Side-chain changes in a helical minibinder against human FAM72A

The starting design was a 74-residue minibinder, modelled with two helices lying against the human protein FAM72A. All structures and binding effects described here were computed, and none should be taken as an experimental finding.

Target sequence: MSTNICSFKDRCVSILCCKFCKQVLSSRGMKAVLLADTEIDLFSTDIPPTNAVDFTGRCYFTKICKCKLKDIACLKCGNIVGYHVIVPCSSCLLSCNNGHFWMFHSQAVYDINRLDSTGVNVLLWGNLPEIEESTDEDVLNISAEECIR

Starting binder: GIIEKIIEIIRKIRRILKKITDKLFKRNDKLIEKEKKEGLSKKEKIEKRIIFYIIRILIELQIMLIILGYQLKQ

The predicted pose of the binder on its target:
């Protein structure tokens, strides 16, 4: 089957929270899994969560591919919660991905399903309102897979 | 093969570490709630700090095992 379908409109939207201190990290989370091992969960988001996280440590490259990464830490408690893909490698760019470059480790972050305006149904990515900060054109193309393989 | 057996052992270890980590996070959650309501004793503040440190180590170990398992699978 072709993997060229990169729309994740039917995926649930999650609120992502730090497991250590409960700080909300993002209201636009998406569940992901590693293709090599479906027991490994990650979360991703499209909008930079810079009001809740900050970079920590030095940039590094993954051993599996040549993606340039930098860890992100929760601003409230200081624990590392994930990483940002600063420069994706060419193989990751050529593979089907959701275009999200902000990743959260499920070991340090948990999710809560967001509900729609009725309060009854789970909010889906296809039903998200447009982003008002002039990123509306980018929303349709943003989805991400794990950049580490 | 031997490599497949090693990968399965790594997965079993990761599952155990995840369960331990989840239990520690549940205790941490209770301590957070108690701190908000009534504050923590000295013993409980020490417990929270120890749990915090242990959880961090367990997460780093889980991530290292994920990377190792992926490299062996190649």
């Amino acid at each position: 089957m072709s993997t060229n379908i990169c729309s994740f409109k039917d995926r649930c939207v999650s609120i992502l929270c730090c497991k250590f201190c409960k700080q909300v990290l993002s209201s636009r989370g998406m569940k992901a899994v590693l293709l090599a091992d479906t027991e490994i969960d990650l979360f991703s988001t499209d909008i930079p969560p810079t009001n809740a996280v900050d970079f920590t440590g030095r940039c590094y490259f993954t051993k599996i591919c040549k993606c340039k990464l930098k860890d992100i830490a929760c601003l409230k408690c200081g624990n590392i919660v994930g990483y940002h893909v600063i420069v994706p490698c060419s193989s990751c760019l050529l593979s089907c991905n959701n275009g999200h470059f902000w990743m959260f480790h499920s070991q340090a972050v948990y999710d809560i399903n967001r509900l729609d305006s009725t309060g009854v149904n789970v909010l889906l990515w296809g039903n998200l309102p447009e982003i008002e900060e002039s990123t509306d054109e980018d929303v349709l193309n943003i989805s991400a897979e794990e950049c580490i393989r | 093969g031997i490599i497949e057996k090693i990968i399965e052992i790594i997965r079993k270890i990761r599952r155990i570490l995840k369960k331990i980590t989840d239990k520690l996070f549940k205790r941490n959650d209770k301590l957070i709630e108690k701190e908000k309501k009534e504050g923590l004793s000295k013993k409980e503040k020490i417990e929270k700090r120890i749990i915090f440190y242990i959880i961090r180590i367990l997460i780093e170990l889980q991530i290292m095992l994920i990377i190792l398992g992926y490299q062996l699978k190649q």

Binder residues F25, F52, I55 and I59 gathered around F20 in a target loop, with binder N28 and D29 making polar contacts nearby. Further along helix 2, I63, I66 and Y70 rested on target H105, I40 and the A36/I64 pair, respectively. From helix 1, R11, R14 and R15 formed salt bridges with an acidic target loop carrying D37 and E39.

Candidate 1. Basically, E60->R pushed predicted binding downward from the starting design. Binder E60, on helix 2, had no stable contact with the target, yet with arginine there the complex could not be modelled reliably. No direct contact explained the cost of this charge reversal.

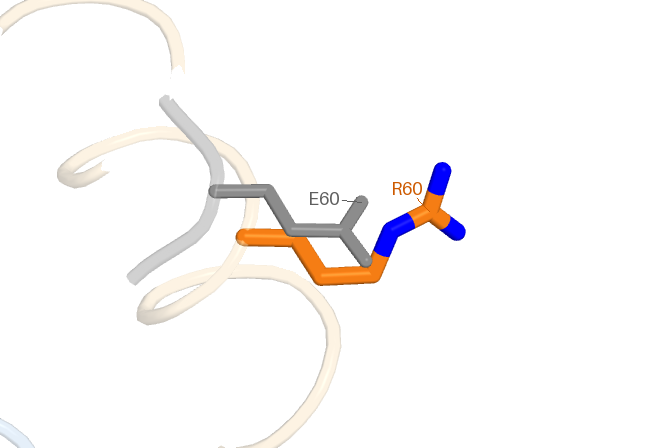
Binder mutation E60->R, with the old side chain gray and the new one orange; target residues, blue in close-ups, are too distant to appear here. Each close-up shows one of several predicted models, with close polar atoms joined by dashes; the text goes by what most predictions agree on, which may be fewer bonds.

Candidate 2. N28->F, within the binding region of helix 1, was predicted to disfavor binding. The asparagine had hydrogen-bonded to the backbone of target F20, and the mutant had no dependable placement. Phenylalanine cannot make that bond, and its ring may have crowded the loop.

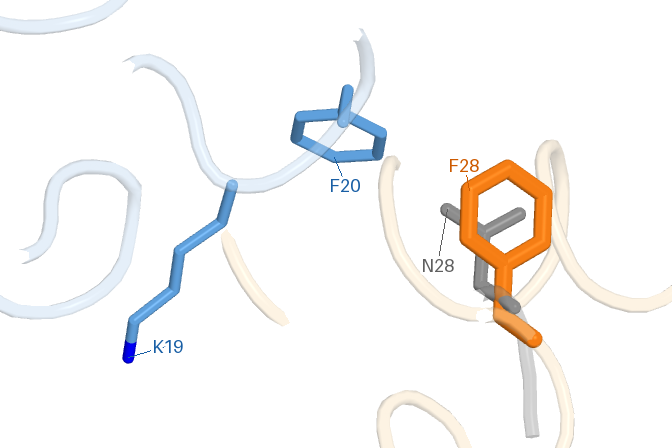
Binder mutation N28->F beside target K19 and F20.

Candidate 3. The Y53->R variant was about the same as the best design so far in predicted binding. Neither side chain at this helix 2 position held a target contact. Salt bridges from helix 1 rearranged and binder R56 gained a hydrogen bond to target N79, without net benefit.

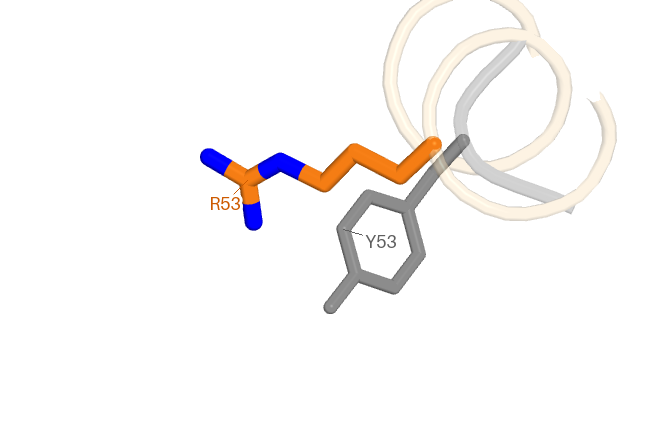
Binder mutation Y53->R, with no target residue near enough to draw.

Candidate 4. I66->D nudged predicted binding slightly downward. Aspartate on helix 2 still touched target I40, but a charged group is probably a poorer partner for that hydrophobic side chain. Binder R14 and R15 also lost their salt bridges to the acidic loop.

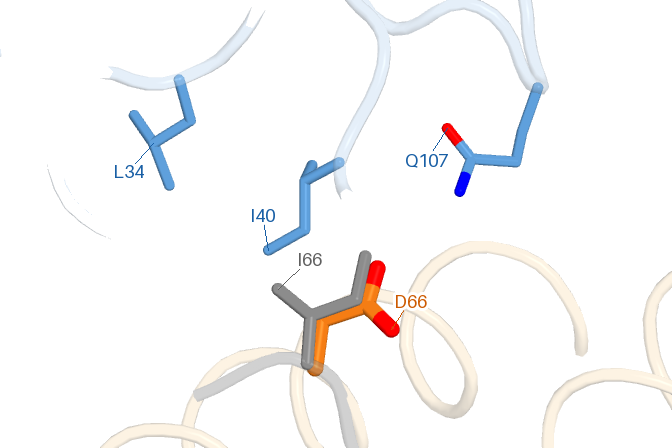
Binder mutation I66->D with target L34, I40 and Q107.

Candidate 5. Y70->E, in the binding region of helix 2, disfavored binding in the model. Tyrosine had lain against target A36 and I64, whereas glutamate left the binder's position uncertain. This nonpolar patch probably offered a carboxylate little in return for shedding its water.

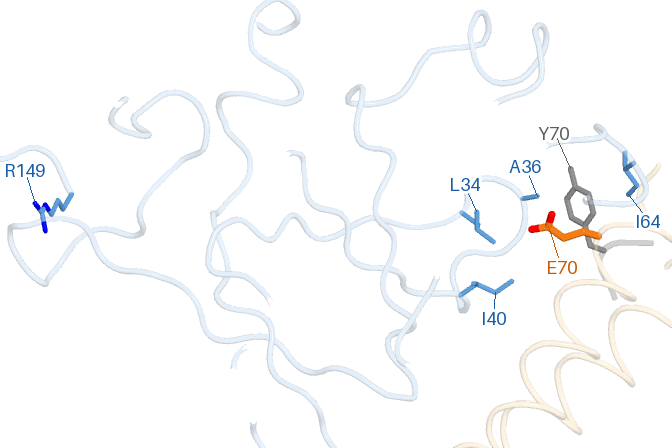
Binder mutation Y70->E among target L34, A36, I40, I64 and R149.

Candidate 6. The K73->A variant was predicted to be a slightly weaker binder than the best design so far. Lysine, near the end of helix 2, had hydrogen-bonded to the backbone of target A36. Alanine made no lasting contact and the binder shifted, suggesting that lysine helped tether this end.

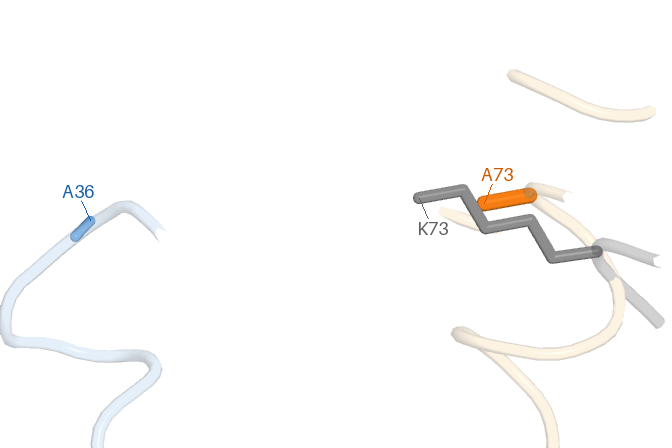
Binder mutation K73->A next to target A36.

Candidate 7. D29->Y pushed computed binding downward. The aspartate on helix 1 had formed a salt bridge with target K22, and no reliable arrangement emerged with tyrosine. Lost charge, added bulk or both could have been responsible.

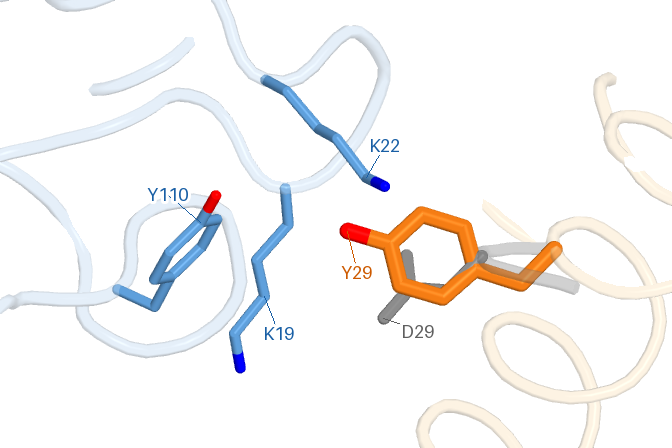
Binder mutation D29->Y with target K19, K22 and Y110.

Candidate 8. R56->Y, on helix 2, was predicted to disfavor binding. Arginine had only grazed target N79, but the tyrosine variant could not be placed with confidence. So faint a contact explained little, though a rigid ring may have fitted less easily than a flexible chain.

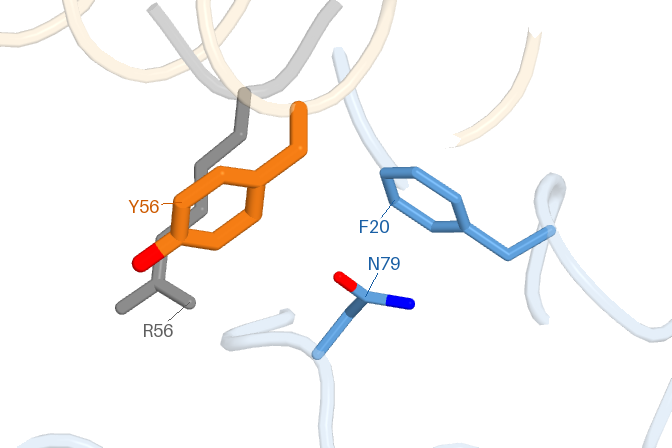
Binder mutation R56->Y near target F20 and N79.

Candidate 9. The D29->E variant was a far weaker predicted binder than the best design so far. Glutamate kept the charge that had paired with target K22, yet gave no trustworthy complex. Together with the tyrosine result, this suggested that the site needed aspartate's short reach, and that charge alone was not enough.

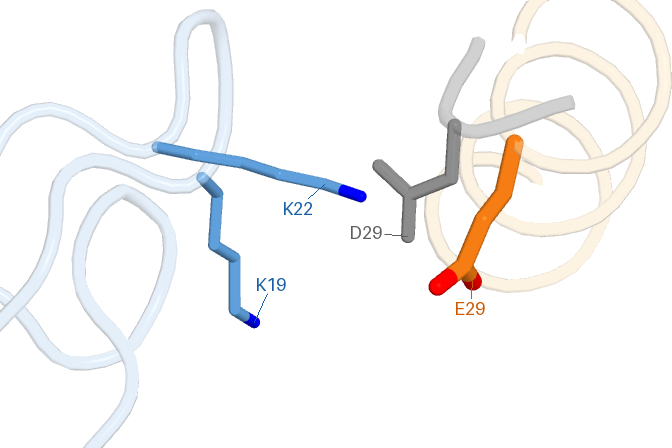
Binder mutation D29->E beside target K19 and K22.

Candidate 10. Basically, F52->Y left predicted binding where it was. The ring on helix 2 stayed against target F20, and its new hydroxyl hydrogen-bonded to target N79. Losses elsewhere, including the bond from binder N28 to the target backbone, may have offset that gain. The starting design remained the best so far.

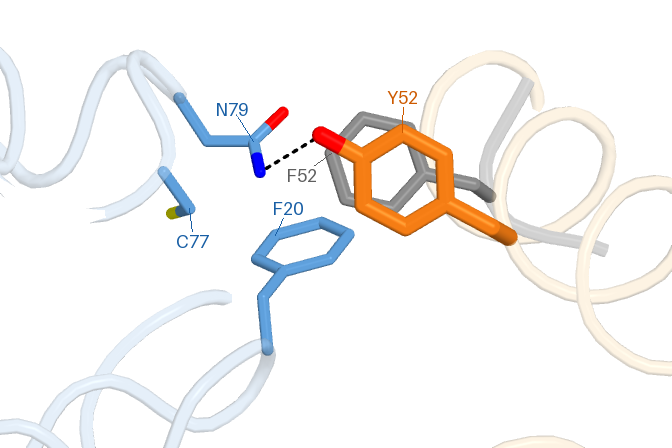
Binder mutation F52->Y with target F20, C77 and N79.

Candidate 11. I59->V, within the binding region of helix 2, strongly favored predicted binding and was carried forward. Valine, one carbon smaller, kept the contacts with target F20 and Q107 but gave up A108. Binder R56 gained a hydrogen bond to target N79, and binder Q62 came to rest on target Q107. The smaller side chain plausibly let the helix seat better.

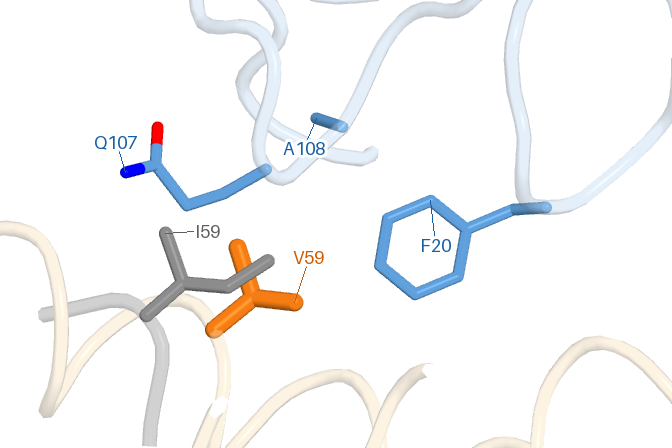
Binder mutation I59->V with target F20, Q107 and A108.

Candidate 12. The D22->A variant was computed to bind more weakly than the best design so far, which now carried V59. Neither residue at this helix 1 position engaged the target steadily, so the effect was presumably indirect. Binder N28 lost its bond to the target F20 backbone, and binder Y70 parted from target I64.

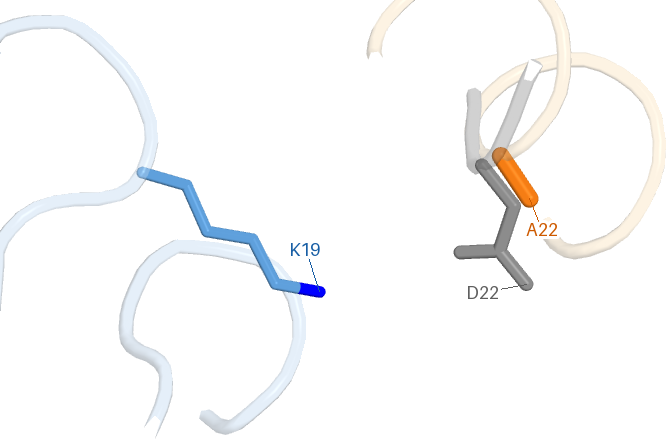
Binder mutation D22->A near target K19.

Candidate 13. Y70->L pushed predicted binding upward and was kept alongside V59. Leucine preserved the contacts with target A36 and I64 and added L34, while binder K73 replaced R14 as the salt-bridge partner of target D37. Read beside the glutamate variant, this suggested a patch best suited to a wholly nonpolar side chain.

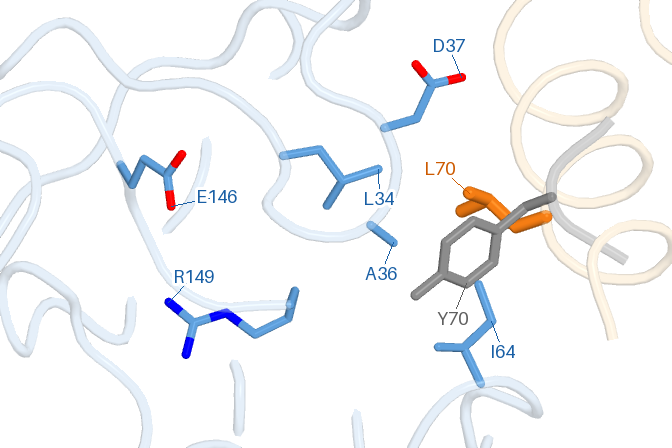
Binder mutation Y70->L among target L34, A36, D37, I64, E146 and R149.

Candidate 14. I67->R, on helix 2, favored binding in the model and joined V59 and L70 in the best design so far. Isoleucine had made no persistent contact, whereas arginine reached the target's strands, forming a hydrogen bond with Y60 and a salt bridge with D71. Its length and positive charge apparently suited a polar site that had gone unused.

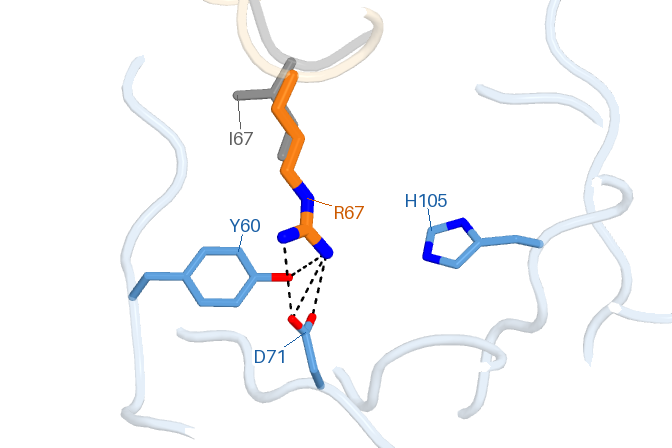
Binder mutation I67->R with target Y60, D71 and H105.

Candidate 15. The F52->Y variant of this updated binder was essentially no different from the best design so far in predicted binding. Tyrosine again kept the contact with target F20 and bonded to target N79, while binder R56 stopped packing against that asparagine. A new hydrogen bond may gain little when it merely replaces bonds to water.

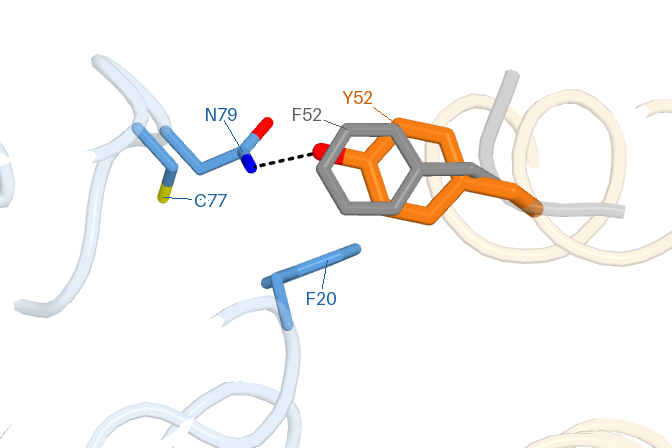
Binder mutation F52->Y beside target F20, C77 and N79.

Candidate 16. I66->L moved predicted binding neither up nor down, so isoleucine stayed. Both isomers leaned on target I40, although some contacts changed elsewhere. Given the slight loss with aspartate, hydrophobic character seemed to matter more here than branching.

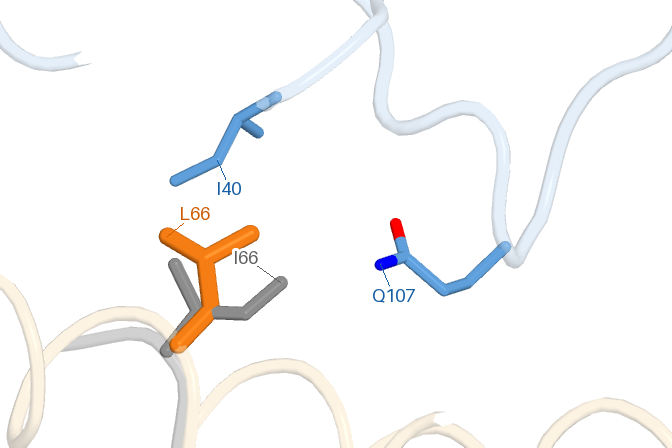
Binder mutation I66->L with target I40 and Q107.

Candidate 17. Q62->E, within the binding region of helix 2, was predicted to disfavor binding and was not kept. Glutamate still lay against target Q107, but the losses elsewhere included binder R67's bond to target Y60 and binder L70's contact with target A36. Since glutamine and glutamate are similar in shape, the added charge was the likelier cause.

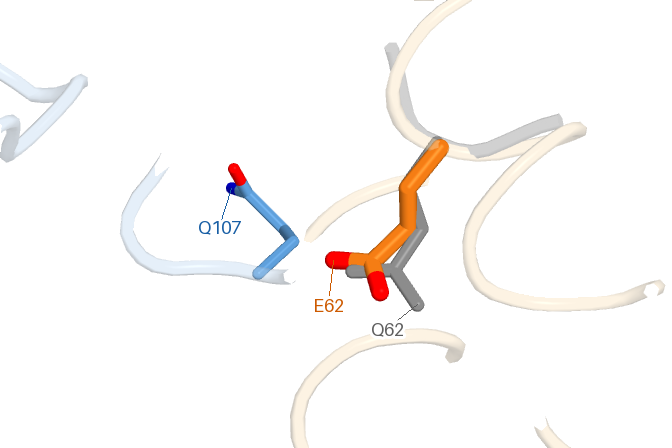
Binder mutation Q62->E next to target Q107.

The best design overall carried I59->V/I67->R/Y70->L and was predicted to bind far better than the start.

Final binder: GIIEKIIEIIRKIRRILKKITDKLFKRNDKLIEKEKKEGLSKKEKIEKRIIFYIIRILVELQIMLIRLGLQLKQ

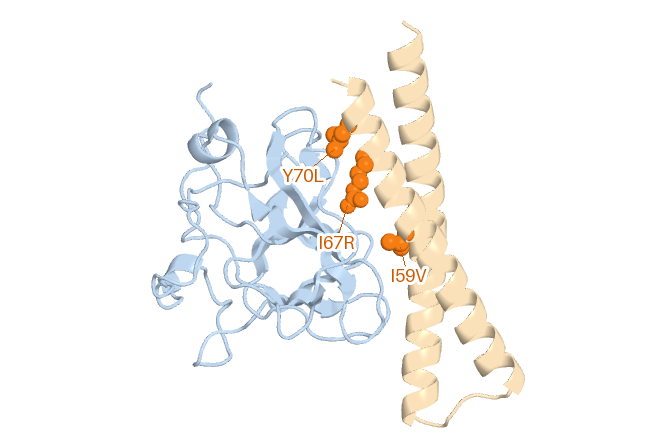
The whole final complex, with the target pale blue, the binder pale orange and the side chains from I59->V/I67->R/Y70->L as orange spheres.

The predictions favored a binder that covered two hydrophobic areas of FAM72A, mostly with helix 2. Around target F20, this meant binder F25, I55, an aromatic ring at 52 and the compact valine at 59. Around target L34, A36 and I40, it meant isoleucine or leucine at binder position 66 and leucine at 70. Between these areas, binder I63 met target H105, and a neutral glutamine at 62 met target Q107.

The favored polar contacts appeared to depend on reach: a short aspartate at binder position 29 for target K22, arginine at 56 for target N79, arginine at 67 for target Y60 and D71, and lysine at 73 for the target's A36 and D37 loop. The predictions argued against acidic residues at binder positions 62 and 70 and, more mildly, 66. They also disfavored the aromatic rings tried at 28, 29 and 56, and especially glutamate at 29. Even binder D22 and E60, which lacked steady target partners, were better left acidic than changed to alanine and arginine, respectively.